This site asks a binder to cover aromatic and aliphatic side chains on neighbouring helices while also accommodating the histidines, amides and charged groups around them. Burying nonpolar surface is favourable, but any polar group that loses its water needs a new partner. The target is a helix-turn-helix transcriptional regulator from Actinomycetes, and the binder is a 113-residue nanobody. All structures and binding outcomes here are computational predictions, and none comes from an experiment.

Target sequence: MESLGTRAGLSRAAFARRFASVVGEPPLTYLTNWRTATAARLLHRSPAPLSTIAQHTGYTSEFAFAEAFKRHFGSPPGAYRKQLRTAADEPAADEPGASNGR

Starting binder: QVQLQESGGGLVQPGGSLRLSCAASGTILSTYLSGWYRQAPGKERELVASIGPGGFTNYAESVEGRFTISRDNVKNTLYLQMNSLKPEDTAMYYCRDFKTKSWGQGTQVTVSS

The two are predicted to dock like this:
């Protein structure tokens, strides 16, 4: 980000404004959105460990990954995965389905 | 008191389309993860689609390209647009608010000729 803006002869702020005008969002926001979306797909569709997903999506640590993911999805990545996968073993949120409740 | 009310299910022919709605009260869907699950008779309940507070979506592989989850933040309503429906999509569909771990009552989708 910063070095790319310098190579193009722009200040960091000017590069970010130019990027946002072309891409529709600031550079750091775009990167975070891509990483977070990619991580959610991997958490849902694969058994890969959290450390592997963090590395694959470019986070320097599992902690940084977990903080960013929680900000975007509202839960830590482990809890997110668990909730996505436990349909058979997890009753509906403390209220078992009743026939009249459909 | 959280309430989730699903609607829009019904009987449809293969290849048809339906749009499910989930009107929420007592919670604000835009502040946390929400999604659609489905359960066919004799099968485990499975996640179909989810949408995060930032609008990021995620889909089960079996429905990707055919289903679209969306959220209307003004109406506090979650949607599932289902296209190119197949008999294997026949199930009870449930709305879930992950923040409160709440479920709706479900809406039946039946795909048969």
């Amino acid at each position: 980000m910063e070095s790319l803006g310098t190579r193009a002869g722009l200040s960091r702020a000017a590069f970010a404004r130019r990027f946002a005008s072309v891409v529709g969002e600031p550079p750091l926001t775009y990167l975070t959105n891509w990483r977070t979306a990619t991580a959610a797909r991997l958490l849902h569709r694969s058994p890969a460990p959290l450390s592997t997903i963090a590395q694959h999506t470019g986070y320097t640590s599992e902690f940084a990954f977990a903080e960013a993911f929680k900000r975007h999805f509202g839960s830590p990545p482990g809890a997110y995965r668990k909730q996505l996968r436990t349909a058979a073993d997890e009753p509906a949120a403390d209220e078992p389905g009743a026939s009249n409740g459909r | 008191q959280v309430q989730l009310q699903e609607s829009g299910g019904g009987l449809v022919q293969p290849g048809g389309s339906l749009r499910l709605s989930c009107a929420a009260s007592g919670t604000i869907l835009s502040t946390y993860l929400s999604g659609w699950y489905r359960q066919a008779p004799g099968k485990e309940r499975e996640l179909v689609a989810s949408i995060g507070p930032g609008g990021f979506t995620n889909y089960a592989e079996s429905v990707e390209g055919r289903f679209t989850i969306s959220r209307d933040n003004v109406k506090n309503t979650l949607y599932l647009q289902m296209n190119s429906l197949k008999p294997e999509d026949t199930a009870m569909y449930y709305c879930r608010d992950f923040k409160t771990k709440s479920w709706g009552q479900g809406t039946q989708v039946t795909v048969s000729s």

Numbering is sequential along each chain and follows no antibody scheme. At the start, binder Leu33, Pro53, Phe56 and Phe98 cover a patch that includes target Phe73, Tyr80 and Leu84. Binder Ser50 and Asn58 supply hydrogen bonds, and binder Glu64 and Arg96 pair with target Arg45 and Glu90, respectively. Every substitution is in the binder, and each variant is built on and compared with the best design so far, called the template.

## Variant 1: positions 53 and 102

Pro53 to Leu comes with Ser102 to Asn. Pro53, in CDR2, rests on target Phe73, while Ser102, in CDR3, has no lasting target contact. According to the prediction, the pair makes the binder worse at holding the target.

No reliable bound arrangement emerges, so contacts cannot explain the loss. Proline may help shape the loop, but its effect is not isolated.

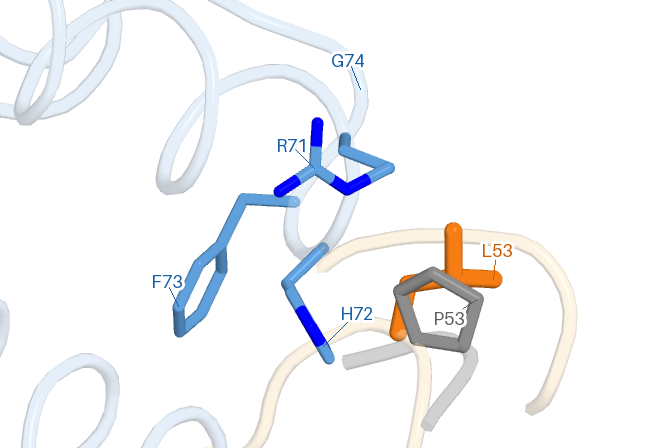
Pro53 to Leu near target Arg71, His72, Phe73 and Gly74, with the old side chain gray, the new one orange and target residues blue. The close-ups each come from a single predicted structure, whose polar contacts are dashed; a bond that most other predictions lack is treated as absent in the text.

## Variant 2: positions 50 and 102

Ser50 to Ile comes with Ser102 to Thr. Ser50, in CDR2, hydrogen-bonds to target Tyr80, and Ser102 has no regular partner. Note on this pair: predicted binding goes up, and the variant becomes the template.

Ile50 lies against target Tyr80 and Leu84, while Thr102 remains unengaged. Binder Tyr32 moves from target Gly74 to Gln83, binder Arg45 gains a hydrogen bond to the target Glu90 backbone, and binder Asn58 stops packing against target His44. Nonpolar burial plausibly outweighs the lost serine bond, though Thr102 may contribute indirectly.

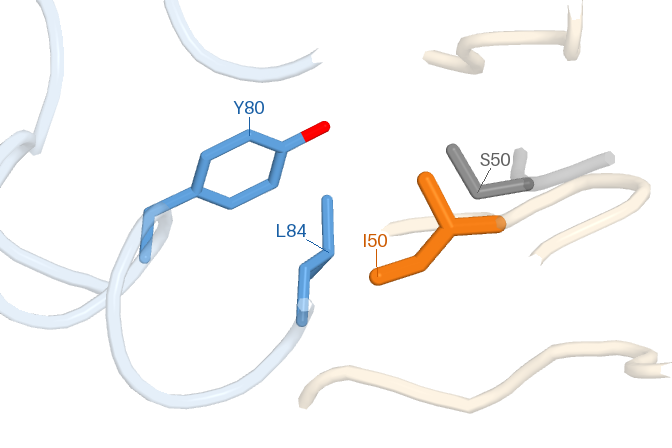
Ser50 to Ile beside target Tyr80 and Leu84.

## Variant 3: position 54

Gly54 to Asn adds a side chain where CDR2 only grazes target His72. Per the model, binding moves upward relative to the template, and Asn54 is carried forward.

Asn54 hydrogen-bonds to the target Arg71 backbone, and binder Asn58 gains a bond to the target Ala40 backbone. The added amide may help secure the loop at the edge of the patch.

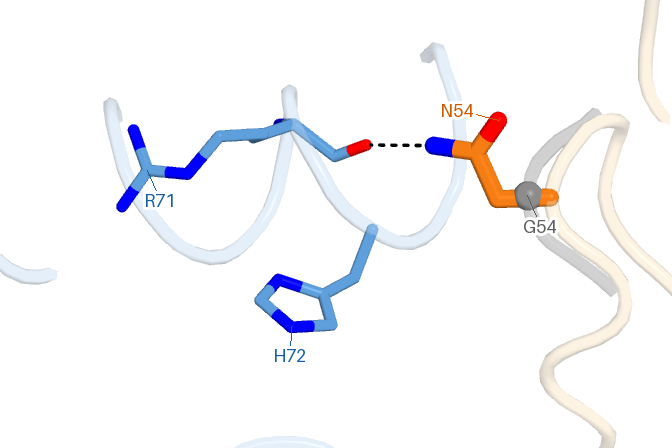
Gly54 to Asn beside target Arg71 and His72.

## Variant 4: positions 33 and 58

Leu33 to Tyr accompanies Asn58 to Leu. Leu33, in CDR1, touches target Phe73 and Tyr80. Asn58, in CDR2, hydrogen-bonds to target His44, Tyr80 and the Ala40 backbone. Applied to this template, the pair is predicted to be strongly detrimental to binding.

Tyr33 keeps both aromatic neighbours, reaches target Ser75 and bonds to target Gln83. Leu58 meets target Ala40 and Arg41 without hydrogen bonding. Binder Tyr32, Ile50 and Pro53 lose their packing against target Gln83, Tyr80 and Gly74, respectively. Lost polar bonds and crowding by the larger ring are both plausible causes.

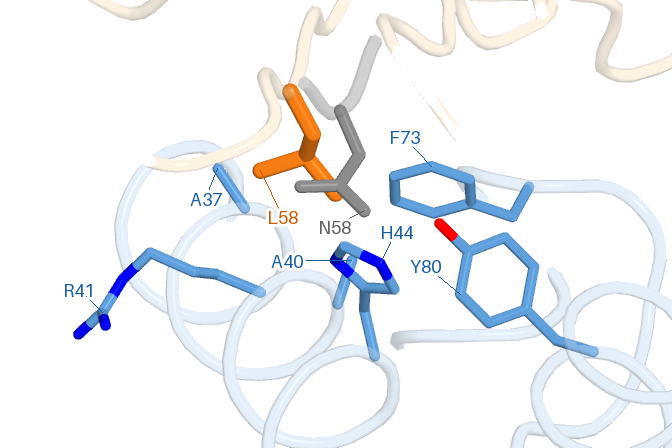
Asn58 to Leu among target Ala40, Arg41, His44 and Tyr80.

## Variant 5: positions 56 and 102

Phe56 to Tyr is paired with Thr102 to Asp. Phe56, in CDR2, sits against target Asn33, His72 and Phe73, while Thr102 makes no consistent contact. What the pair does to predicted binding is weaken it.

Tyr56 retains that packing and adds a hydrogen bond to target Asn33, and Asp102 finds no partner. These contacts do not explain the decline, but they show that an extra hydrogen bond does not guarantee a better prediction.

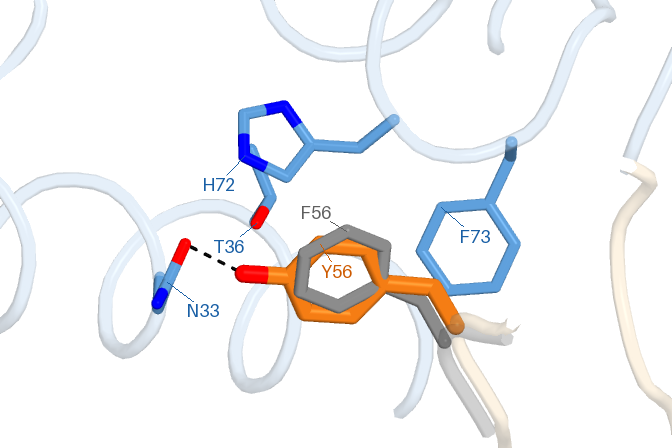
Phe56 to Tyr with target Asn33, Thr36, His72 and Phe73.

## Variant 6: positions 33 and 96

Leu33 to Phe comes with Arg96 to Leu. Leu33 contacts target Phe73 and Tyr80, and Arg96, in CDR3, forms a salt bridge with target Glu90. Together the substitutions make modelled binding much weaker.

The binder cannot be placed with confidence. Leucine cannot form the salt bridge, and phenylalanine may be too bulky at position 33, so either could be responsible.

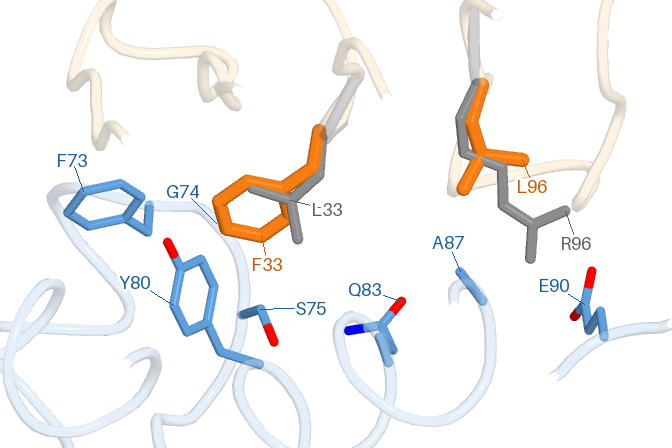
Leu33 to Phe and Arg96 to Leu, overlaid on the template's pose, near target Phe73, Tyr80, Gln83 and Glu90.

## Variant 7: positions 33 and 102

Leu33 to Pro alters the same contact with target Phe73 and Tyr80, while Thr102 to Ser restores the starting residue at an unengaged position. According to the prediction, the binder becomes far worse at holding the target.

There is no dependable complex to inspect. Proline has less reach than leucine and constrains the backbone, which may distort CDR1, though the serine could share responsibility.

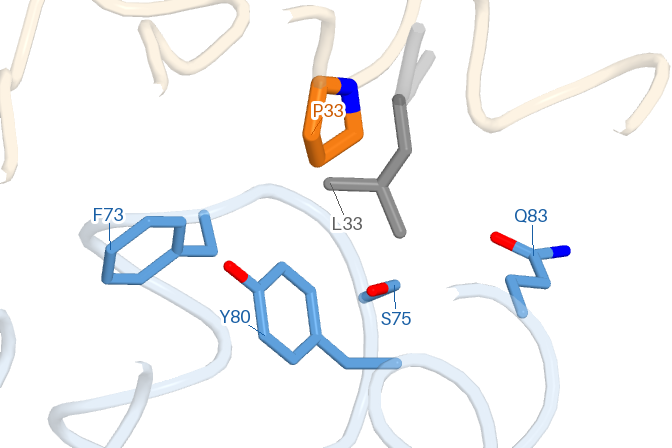
Leu33 to Pro near target Phe73, Ser75, Tyr80 and Gln83.

## Variant 8: positions 56 and 98

Phe56 to Leu joins Phe98 to Tyr. Phe56 touches target Asn33, His72 and Phe73, and Phe98, in CDR3, covers target Gln83 and Leu84. Note on these substitutions: computed binding goes down.

Both new residues keep the old partners, and Leu56 also reaches target Thr36, so no lost contact accounts for the result. Leucine may match the target's rings less well, or the tyrosine hydroxyl may be costly to bury.

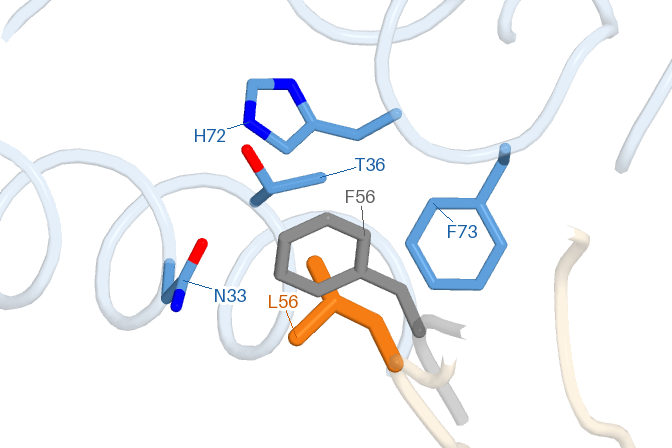
Phe56 to Leu with target Asn33, Thr36, His72 and Phe73.

## Variant 9: positions 57 and 59

Thr57 to Pro and Tyr59 to Gly both fall in CDR2. Thr57 brushes target Phe73, and the Tyr59 backbone hydrogen-bonds to target Arg45. Per the model, binding moves upward, and both substitutions enter the template.

Pro57 has no persistent contact, and the Gly59 backbone bonds to target Arg41. Between them, binder Asn58 gives up its bonds to target Ala40, His44 and Tyr80, instead bonding to the target Ala37 backbone and leaning on target Phe73. Binder Phe56 also regains target Ala37. A rigid residue and a flexible one may together let the segment settle into a better fit.

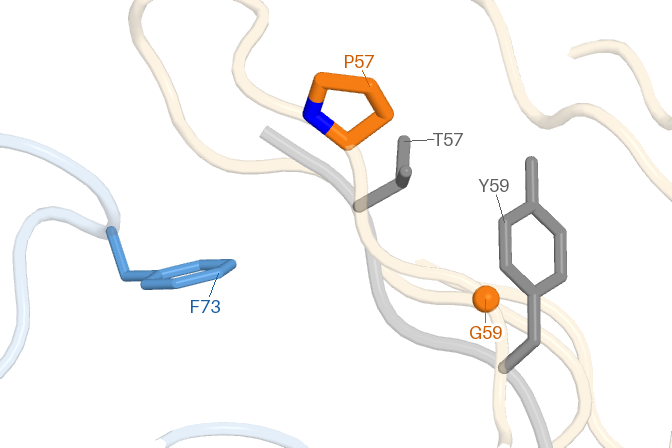
Thr57 to Pro and Tyr59 to Gly with target Phe73.

## Variant 10: position 98

Phe98 to Ile replaces the ring lying over target Gln83 and Leu84. Applied to this binder, the substitution is predicted to be highly detrimental to binding.

The bound geometry is uncertain, but the effect belongs to this one change. Since both residues are hydrophobic, the ring's reach and flat shape probably matter.

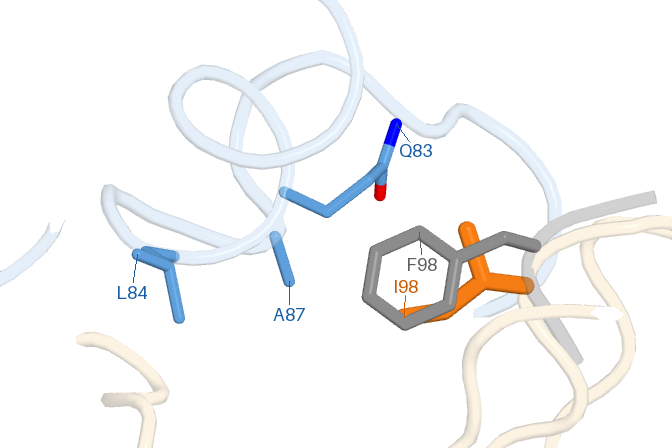
Phe98 to Ile near target Gln83, Leu84 and Ala87.

## Variant 11: positions 56 and 102

Phe56 to Asn comes with Thr102 to Leu. Phe56 now contacts target Asn33, Ala37, His72 and Phe73, while Thr102 still lacks a stable partner. What the pair does to modelled binding is weaken it greatly.

Asn56 keeps only target His72, touching it and bonding to its backbone, and Leu102 stays unengaged. The likely reason is that a small amide cannot replace the ring's broad packing, although position 102 changes too.

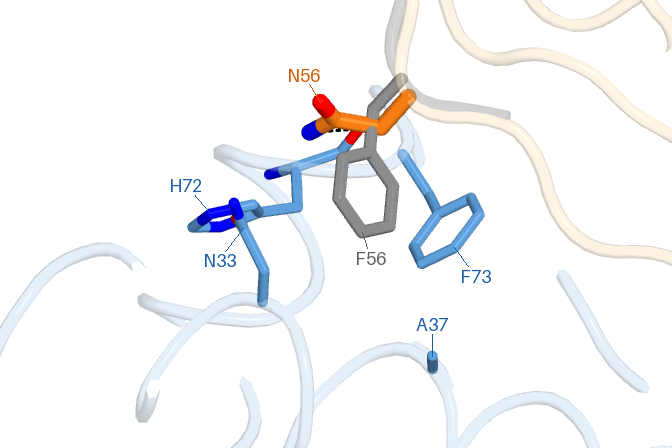
Phe56 to Asn with target Asn33, Ala37, His72 and Phe73.

## Variant 12: positions 96 and 102

Arg96 to Glu reverses the charge paired with target Glu90, and Thr102 to Ile changes a residue without a regular contact. The combination makes predicted binding much weaker.

No trustworthy placement results. Repulsion between the two glutamates is a reasonable inference, though a cost from Ile102 cannot be excluded.

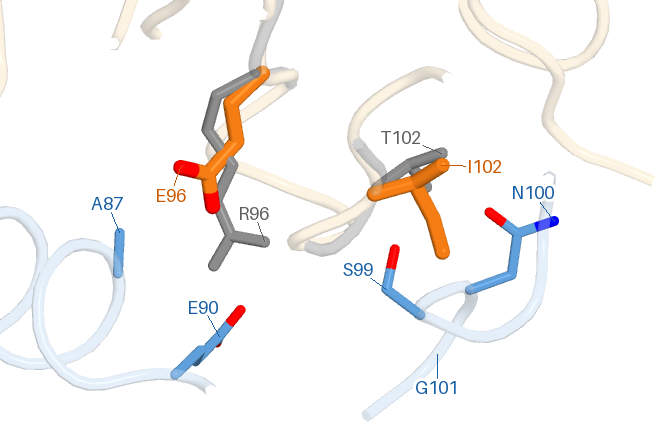
Arg96 to Glu and Thr102 to Ile, overlaid on the template's pose, with target Ala87, Glu90, Ser99, Asn100 and Gly101.

## Variant 13: positions 32 and 50

Tyr32 to Phe accompanies Ile50 to Leu. Tyr32, in CDR1, lies against target Ser75 and Gln83 and hydrogen-bonds to the latter, while Ile50 touches target Tyr80. According to the prediction, the pair leaves the binder far worse at holding the target.

Phe32 keeps only the packing against target Gln83, and Leu50 meets target Tyr80 and Leu84. Binder Tyr37 loses its bond to the target Leu84 backbone and its contact with target Ala88. Binder Asn58 now touches target Ala37 without bonding. These conservative changes may shift the binder enough to disturb hydrogen bonds elsewhere.

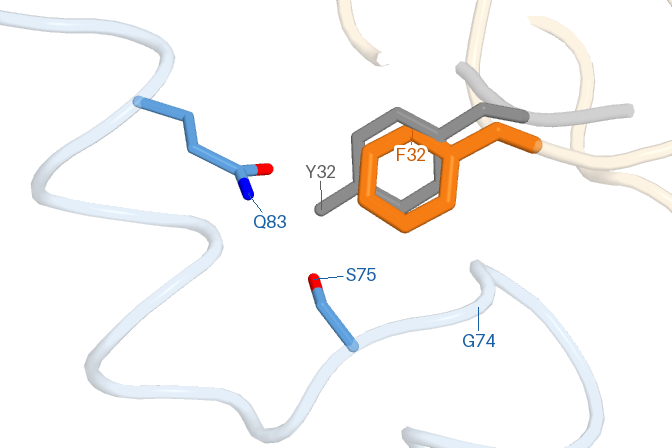
Tyr32 to Phe beside target Gly74, Ser75 and Gln83.

## Variant 14: position 101

Lys101 to Gly removes a CDR3 side chain from a residue that only skims target Arg102. Note on this substitution: predicted binding goes down sharply.

The model settles on no convincing complex, and so faint an original contact does not explain the drop. Glycine may loosen the loop that presents binder Arg96 and Phe98.

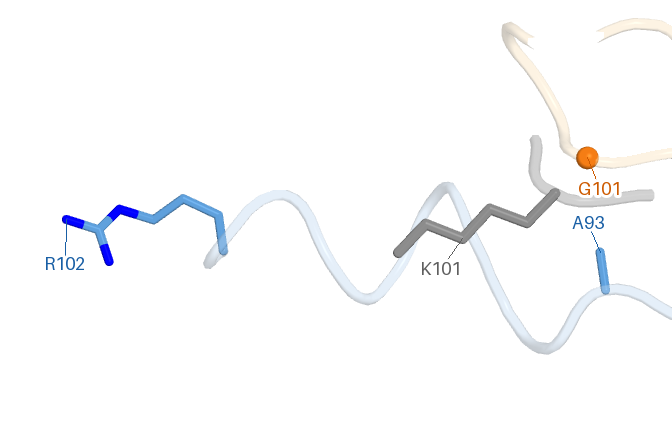
Lys101 to Gly near target Ala93 and Arg102.

## Variant 15: positions 32 and 96

Tyr32 to Phe is now combined with Arg96 to Lys. Tyr32 contacts target Ser75 and bonds to target Gln83, and Arg96 pairs with target Glu90. Per the model, binding moves far downward from the template.

Phe32 has only glancing contact with target Gly74, Ser75 and Gln83. Lys96 preserves the salt bridge and touches target Ala87, while binder Tyr37 again loses target Ala88. Both Phe32 variants point toward a role for the tyrosine hydroxyl, but neither tests it alone.

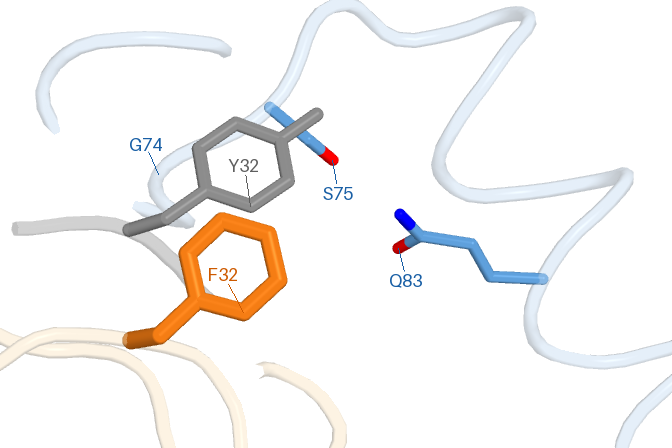
Tyr32 to Phe with target Gly74, Ser75 and Gln83.

## Variant 16: position 54

Asn54 to Gly restores the starting residue at a position that now only brushes target Arg71. Applied to this template, the substitution is predicted to be detrimental to binding.

Gly54 makes no lasting contact, although binder Phe98 gains target Ala87. Asparagine is thus preferred even without its earlier hydrogen bond, perhaps because glycine leaves CDR2 too flexible.

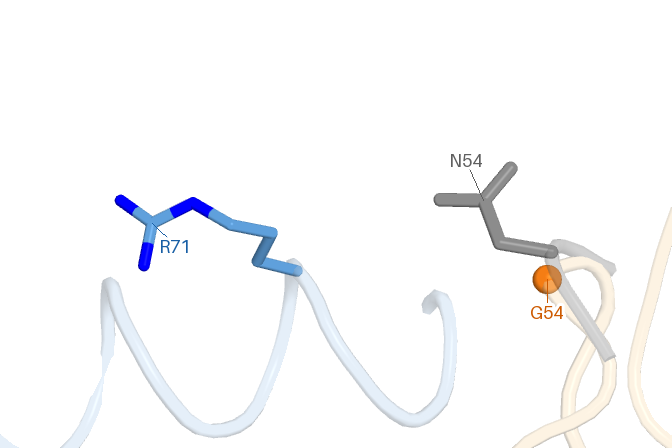
Asn54 to Gly beside target Arg71.

## The resulting design

The overall best is variant 9, which carries Ser50 to Ile, Gly54 to Asn, Thr57 to Pro, Tyr59 to Gly and Ser102 to Thr. Its predicted binding is far better than that of the starting binder, and its interface is modelled with moderate confidence.

Final binder: QVQLQESGGGLVQPGGSLRLSCAASGTILSTYLSGWYRQAPGKERELVAIIGPNGFPNGAESVEGRFTISRDNVKNTLYLQMNSLKPEDTAMYYCRDFKTKTWGQGTQVTVSS

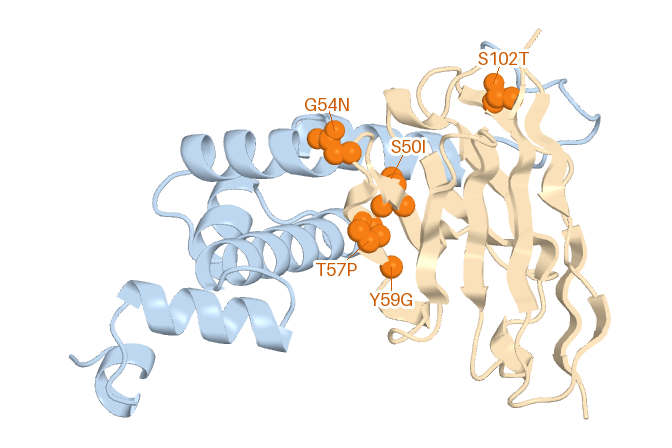
The whole final complex, with the target pale blue, the binder pale orange and side chains that differ from the start as orange spheres.

## What this target wants

The predictions favour closely fitted nonpolar side chains over target Phe73, Tyr80 and Leu84: aliphatic Leu33 and Ile50, compact Pro53, and aromatic Phe56 and Phe98 on the binder. Framework Tyr37, Leu47 and Trp103 extend that surface, though they are never varied.

Around this core, they favour binder Tyr32 bonding to target Gln83, binder Asn58 bonding to the target backbone, and binder Arg96 paired with target Glu90. Binder Glu61 supplies another salt bridge, to target Arg45. Loop shape also appears to count, with Asn54, the Pro57 and Gly59 pair, and Lys101 preferred in the binder despite little side-chain contact.

The clearest things to avoid, each tested alone, are isoleucine at binder position 98 and glycine at 54 or 101. Paired substitutions argue more tentatively against aromatics or proline at 33, removing the hydroxyl at 32, and replacing Pro53, Phe56, Asn58 or Arg96. Even chemically similar replacements appear in variants with much weaker predicted binding, so shape seems to matter here alongside hydrophobicity and charge.